The surface this binder covers is mostly beta strand, with an adjoining loop, and it mixes hydrophobic side chains with small polar and positively charged ones. It belongs to a protease complex subunit PrcB family protein from Stagnimonas aquatica.

Target sequence: MLMRGFTPATAVLAALALTACAQVSPVAEGVAQLPRKAVSGTVDFLEFVFERPELAVEVLEVARLQQCNSSGREASLEMLAGPAAVVGWEQAHALQFTDKSGELLPGLYAVAEMGERSTGGYALLVSRKAAVKDDTLYLKATFLSPSTAGMASQQLTSPCVLVALPAQAEFHRLVLVDQNNQPRARWSPLAPQ

The starting design is a helical minibinder of 63 residues: MTRFEQAKAHFEEQYGELPSHEANADFLRVLLPEPVAESLARKYSAEELERILDALGEADKAQ

Here is the predicted structure of the unmutated complex.
């Protein structure tokens, strides 16, 4: 039997851990003199965004690769406006996302890159459950590091994920958010080119 | 959290509260080389894949 979808119980547990920084607790008046609320503002905002079902949209992982020939060590995110843009990105990075030579359906895509790493064992996983708020699509991802046992190939890698984006939701900016609700990369058409 | 636990959280969120053959196969592809993971997915049931995942999780904790 196939089980699918986001479980509210998992989201509630994550929200409870993050909302411990919320301003409404009785301790908040004593804690209001600490920088906690100011520091956690972005995390609280992202927790709120991912918990709201009316903001939820679905994205689809098309492919995950371990070697995307990334140009740097920082995470990056880029919107690709259709299959031709995906092919152009593949050519620029000397790769193919699928063994079918990249036959993709029409629509919007994004590529999320973890960045260059000195070993294997890293992975970037993008959640199917994304959110749109204030003209921005928020992609949630898990950034995996190698096991602490230390056994990993000694080859350069650079994981990335090709994601199909929803056509029916309006947004012009992208943000990649990690498993701790920290922003890791952004894309905007207004960014310096 | 260990690498296994972080990956498990991702797949539980994506596929829901009960393990399935699809979810377990996708999880294995993150943990093992793709040809190995695909071979196991073709050979074993959802419950057998779950036992394999449990063993991989125990091995990760034993580091």
């Amino acid at each position: 039997m196939l089980m699918r979808g986001f479980t509210p119980a998992t989201a509630v547990l994550a929200a409870l851990a993050l909302t411990a920084c919320a301003q409404v607790s009785p301790v908040a008046e004593g804690v209001a003199q600490l920088p906690r609320k100011a520091v956690s503002g972005t995390v609280d905002f992202l927790e709120f965004v991912f918990e709201r079902p009316e903001l939820a949209v679905e994205v689809l992982e098309v492919a995950r690769l371990q070697q995307c020939n990334s140009s740097g060590r920082e995470a990056s995110l880029e919107m690709l406006a259709g299959p031709a843009a995906v092919v152009g990105w593949e050519q620029a990075h000397a790769l193919q996302f699928t063994d079918k030579s990249g036959e993709l359906l029409p629509g919007l895509y994004a590529v999320a890159e973890m960045g260059e790493r000195s070993t294997g064992g890293y992975a970037l996983l993008v959640s199917r459950k994304a959110a749109v708020k204030d003209d921005t699509l928020y992609l949630k991802a898990t950034f995996l590091s190698p096991s602490t046992a230390g056994m990993a190939s000694q080859q350069l890698t650079s994981p990335c994920v090709l994601v199909a984006l929803p056509a029916q939701a309006e947004f012009h900016r992208l943000v990649l958010v990690d498993q701790n609700n920290q922003p890791r990369a952004r894309w905007s058409p207004l960014a310096p080119q | 959290m260990t690498r296994f636990e972080q990956a498990k959280a991702h797949f539980e969120e994506q596929y829901g509260e009960l393990p399935s053959h699809e979810a377990n196969a996708d999880f294995l592809r993150v943990l093992l080389p793709e040809p190995v993971a695909e071979s196991l997915a073709r050979k074993y049931s959802a419950e057998e894949l779950e036992r394999i995942l449990d063993a991989l999780g125990e091995a990760d904790k034993a580091q």

Everything said here about structures and binding comes from computed predictions, with nothing measured. A script picks the mutations, and each mutant is compared with the parent, the best design up to that point. Mutated positions are always the binder's.

Q: In the binder's second helix, R29 lies close to the target's R64, two positive charges side by side. What does R to D at position 29 do?

A: Predicted affinity is far lower, and the mutant has no reliable placement on the target. Turning a repulsion into an attraction looks appealing on paper, and the contacts do not explain why it fails. R29 stays.

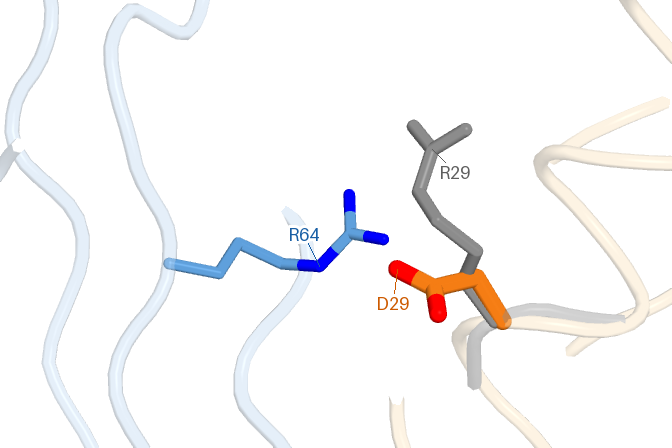
R to D at position 29, overlaid on the parent's pose near target R64, with the old side chain gray, the new one orange and target residues blue. Dashes in these pictures mark polar contacts in a single prediction; the text counts only contacts that most of the models share.

Q: One turn away, the binder's D26 forms a salt bridge with that same R64. How does D to F at position 26 fare?

A: It is expected to reduce affinity sharply, and no trustworthy complex emerges. Phenylalanine cannot supply the negative charge that pairs with arginine, which may account for the loss.

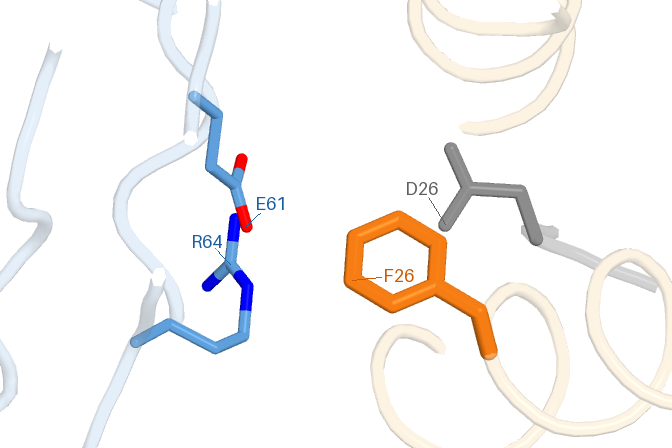
D to F at position 26, with target E61 and R64.

Q: The binder's E22, also in the second helix, has no consistent contact with the target. What about E to V at position 22?

A: Computed binding goes down steeply, leaving the binder's placement uncertain. Valine branches at its beta carbon and suits helices poorly, so the damage may be to the binder's own fold.

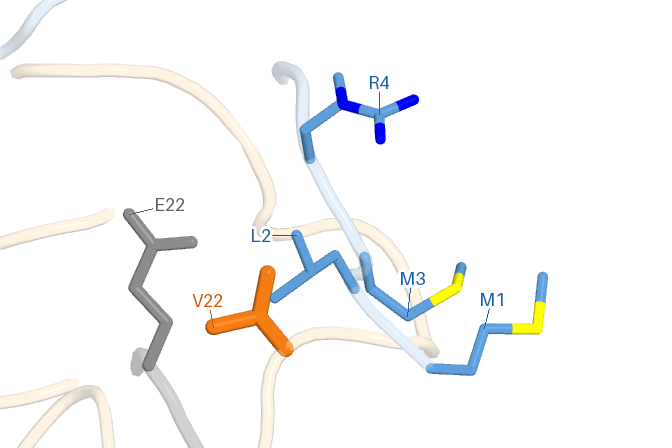
E to V at position 22, overlaid on the parent's pose, with target M1, L2, M3 and R4.

Q: L18 sits in a binder loop, with no lasting hold on the target. What follows from L to E at position 18?

A: Predicted affinity is about the same. The glutamate finds no partner either, and a backbone hydrogen bond between binder Q14 and target R128 disappears at little apparent cost. The starting design remains the parent.

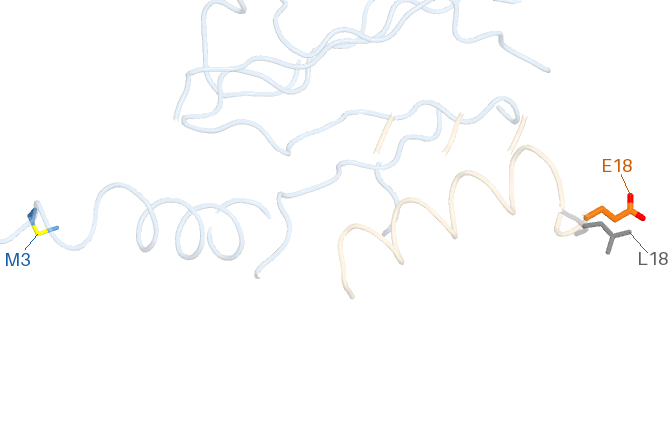
L to E at position 18, with target M3.

Q: Early in the binder's first helix, F4 makes no regular contact with the target. What happens with F to T at position 4?

A: This mutant is expected to be a much stronger binder, and it becomes the parent. T4 only grazes target S147, but the binder shifts, giving up the contact of its R3 with target L144 and the backbone hydrogen bond between its Q14 and target R128. Removing a bulky ring may let the helix settle more favorably, since so light a new contact hardly explains the gain.

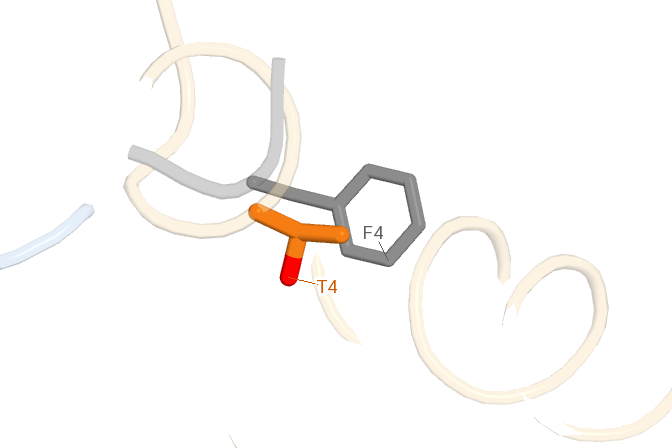
F to T at position 4, with no target residue near enough to draw.

Q: In the first helix, binder H10 rests against target L125, V126, S127 and T142, and hydrogen bonds to T142. What does H to F at position 10 bring?

A: It is predicted to impair binding severely, with no dependable pose. Phenylalanine keeps a flat ring but lacks histidine's nitrogens, suggesting that this partly polar site needs the hydrogen bond, the smaller ring, or both.

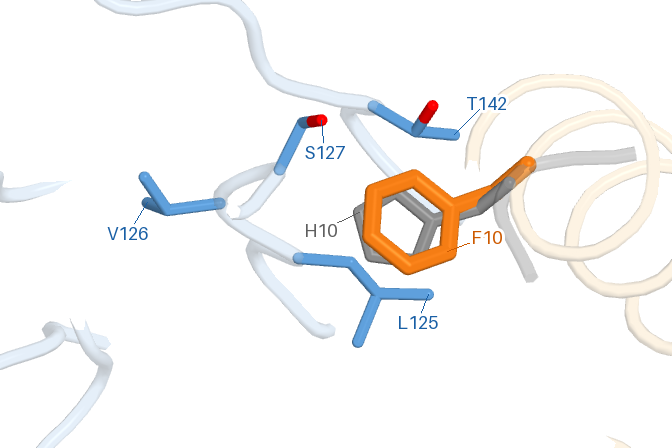
H to F at position 10, with target L125, V126, S127 and T142.

Q: From the fourth helix, binder D60 hydrogen bonds to S147 in the target's loop. How does D to G at position 60 turn out?

A: Predicted affinity is much lower. Glycine makes no sustained contact with the target, so the missing hydrogen bond is a likely cause, and its flexibility may also loosen the helix.

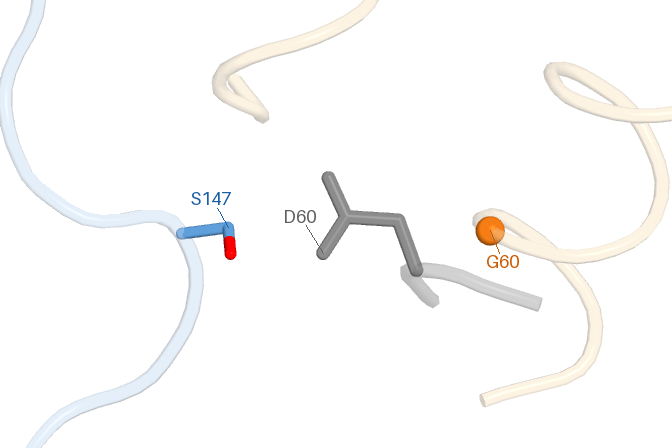
D to G at position 60, with target S147.

Q: R3, in the binder's first helix, lies against target G121 and P146, hydrogen bonds to the backbone of G121, and has a backbone hydrogen bond with target S147. What comes of R to M at position 3?

A: The mutant is expected to be a far weaker binder. M3 keeps the bond with S147 and leans on target L144 and S145, while binder Q6 gains a hydrogen bond to target Q179. These apparently cannot replace the bond to G121, which methionine's side chain has no donor to make.

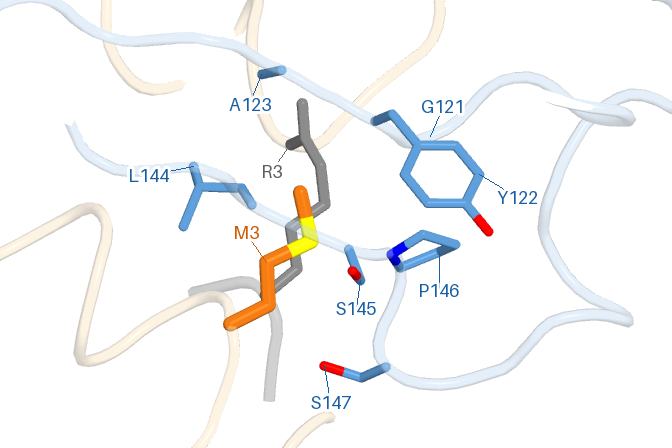
R to M at position 3, with target G121, Y122, A123 and L144 through S147.

Q: In the current parent, the binder's E22 still lacks a regular target partner. What is the effect of E to I at position 22?

A: Computed binding goes down a long way. The binder changes position, and I22 does not engage the target. Isoleucine is beta-branched like valine, which again points to strain in the second helix.

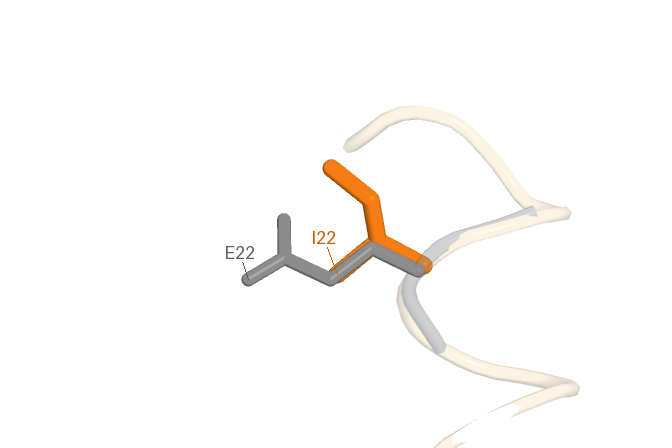
E to I at position 22, with the parent overlaid on the new pose and no target residue near enough to draw.

Q: Starting from that same unengaged glutamate, what does E to Y at position 22 do?

A: Predicted affinity is essentially unchanged, so E22 stays. The pose moves, and tyrosine makes no persistent target contact. Losing the charge is therefore tolerable here, making side-chain shape the likelier problem with valine and isoleucine.

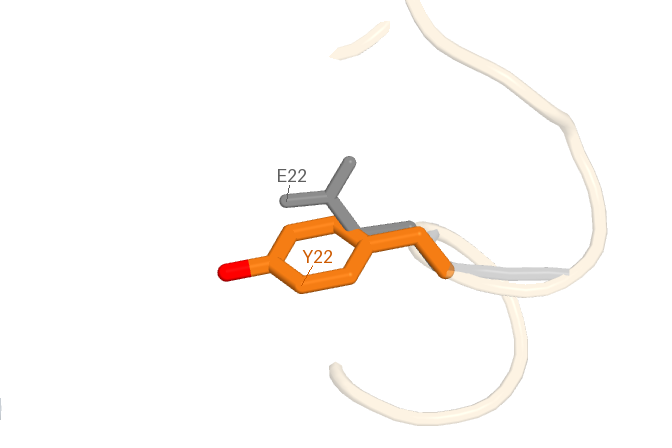
E to Y at position 22, with the parent overlaid on the new pose and no target residue in drawing range.

Q: At the binder's C-terminal tip, Q63 just brushes target M151. What about Q to L at position 63?

A: Computed binding holds roughly level, and the mutation is not kept. The binder shifts, and L63 lightly touches target T148 instead. Such glancing contacts probably contribute little.

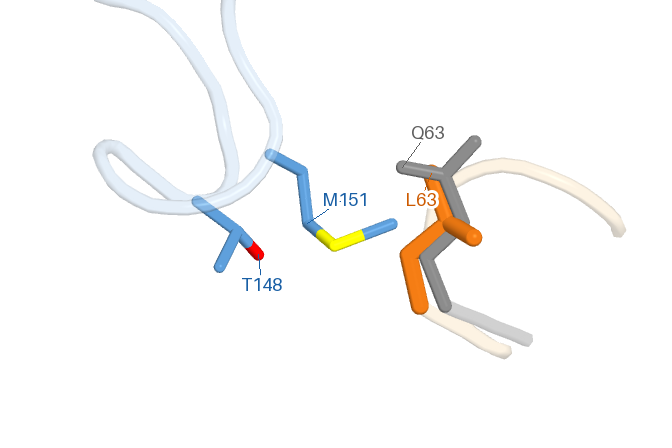
Q to L at position 63, with target T148 and M151.

Q: V30, in the binder's second helix, sits against L125 on a target strand. How does V to I at position 30 fare?

A: It is expected to reduce affinity. Isoleucine meets the same L125 and gains no other partner, so its extra carbon may crowd a spot that valine already fills.

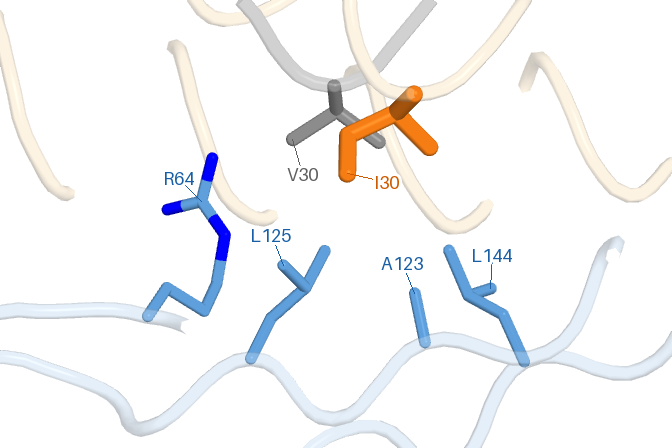
V to I at position 30, with target R64, A123, L125 and L144.

Q: With the parent's valine still against target L125, what happens with V to F at position 30?

A: Predicted affinity is far lower. The ring reaches target A123 and L144 as well as L125, but the binder is displaced. Together with isoleucine, this suggests that added bulk here disturbs the overall fit, even when it touches more hydrophobic surface.

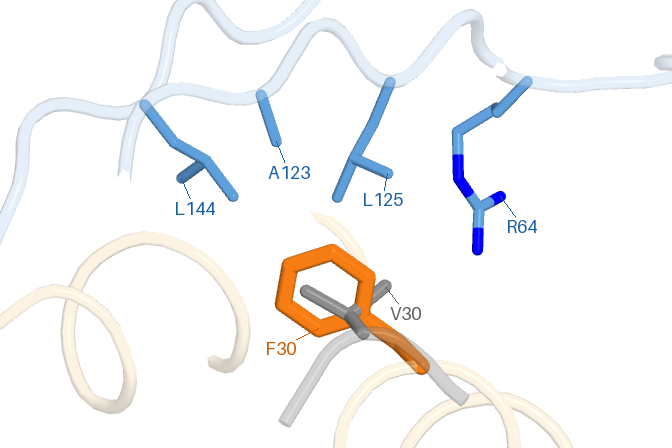
V to F at position 30, with target R64, A123, L125 and L144.

Q: The binder's A7, in the first helix, is in contact with target L144. What does A to L at position 7 do?

A: This is predicted to impair binding greatly, and no convincing bound arrangement appears. Alanine probably lets the helix lie close to the strand, where leucine would have no room.

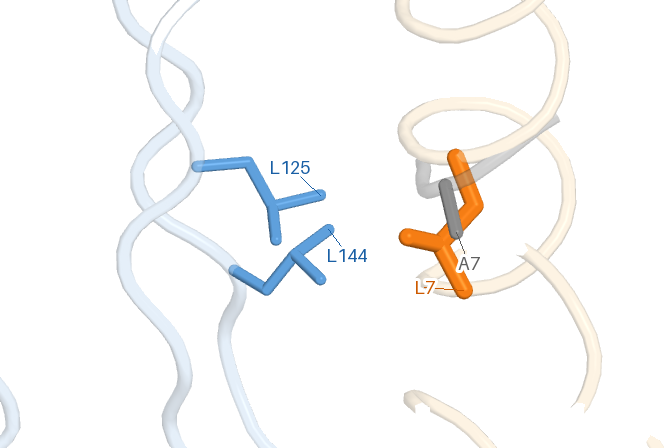
A to L at position 7, with target L125 and L144.

Q: Farther along that helix, binder E13 has a salt bridge with target K140 and a backbone hydrogen bond with target K129. What follows from E to W at position 13?

A: Computed binding goes up, and this mutant becomes the parent. W13 keeps the backbone bond and spreads across target F50, S127, K129 and K140. Binder Q6 and Q14 also gain hydrogen bonds to target S145 and S127, respectively. Covering a phenylalanine and the hydrocarbon stems of two lysines plausibly outweighs an exposed salt bridge.

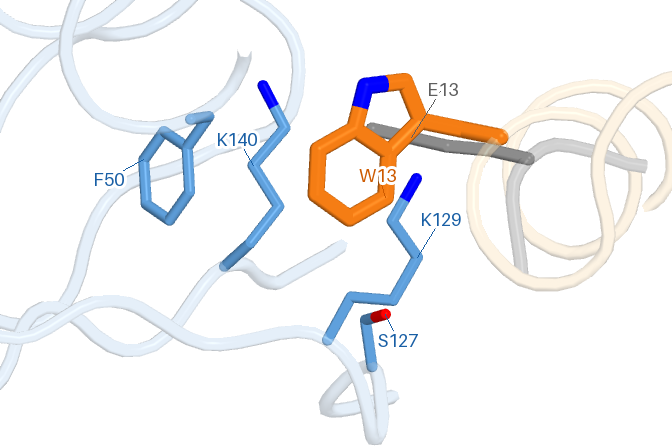
E to W at position 13, with target F50, S127, K129 and K140.

Q: Binder Q6, in the first helix, now touches target L144 and hydrogen bonds to both the backbone and side chain of S145. How does Q to Y at position 6 turn out?

A: The mutant is expected to be a much weaker binder. Y6 lies against target Q179 instead. Binder R3 picks up contacts with target L144 and S145 but loses its backbone bond with S147, and binder Q14 lets go of target S127. Tyrosine seemingly cannot reproduce the amide's paired hydrogen bonds, and the disturbance spreads along the helix.

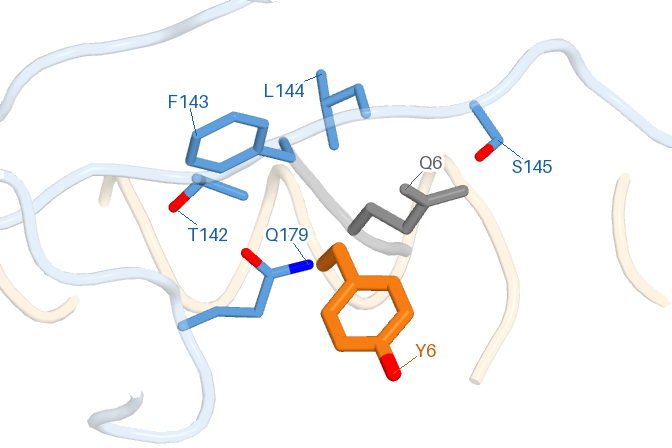
Q to Y at position 6, with target T142, F143, L144, S145 and Q179.

Q: P19, in the loop between the binder's first two helices, has no stable contact with the target. What does P to E at position 19 bring?

A: It is expected to enhance affinity, and it is carried forward. E19 has no regular target partner either, and binder Q14 loses its packing against target S127, so the contacts do not explain the gain. A more relaxed loop, or extra negative charge near a basic patch, might contribute.

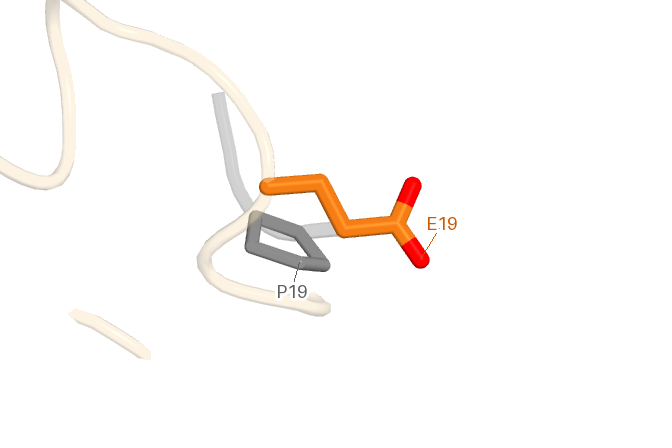
P to E at position 19, with no target residue near enough to draw.

The best design overall combines F to T at position 4, E to W at position 13 and P to E at position 19. Its predicted affinity is far higher than the starting design's, and its interface is modelled with confidence.

Final sequence: MTRTEQAKAHFEWQYGELESHEANADFLRVLLPEPVAESLARKYSAEELERILDALGEADKAQ

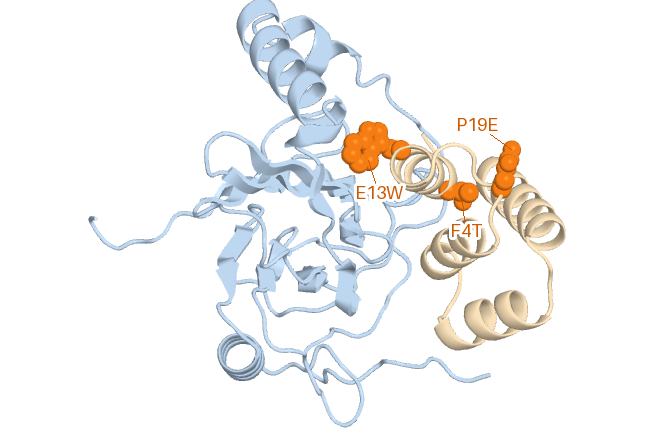
The whole final complex, with the target pale blue, the binder pale orange and the side chains that differ from the start as orange spheres.

The predictions favor a binder whose first helix carries most of the interface, anchored by hydrogen-bonding side chains: R3 to the backbone of target G121, Q6 to target S145, H10 to target T142, and Q14 to target S127 and R128. The binder's D60 adds a bond to target S147. Hydrophobic replacements at positions 3, 6 and 10, and glycine at 60, are strongly disfavored.

Hydrophobic size needs to match the site. The target's L144 and L125 favor a small A7 and a compact V30 on the binder, with F11 also resting on L125, so extra bulk at 7 or 30 is best avoided. A large aromatic is favored at position 13, beside target F50, K129 and K140.

Around this core, the predictions prefer threonine to phenylalanine at position 4 and glutamate to proline at 19. They disfavor beta-branched residues at 22, where the final design's glutamate forms a salt bridge with target R128, a residue that binder Y15 also touches. Judging from the starting design, they also favor keeping D26 and R29 near target R64, over an aromatic at the former or a reversed charge at the latter.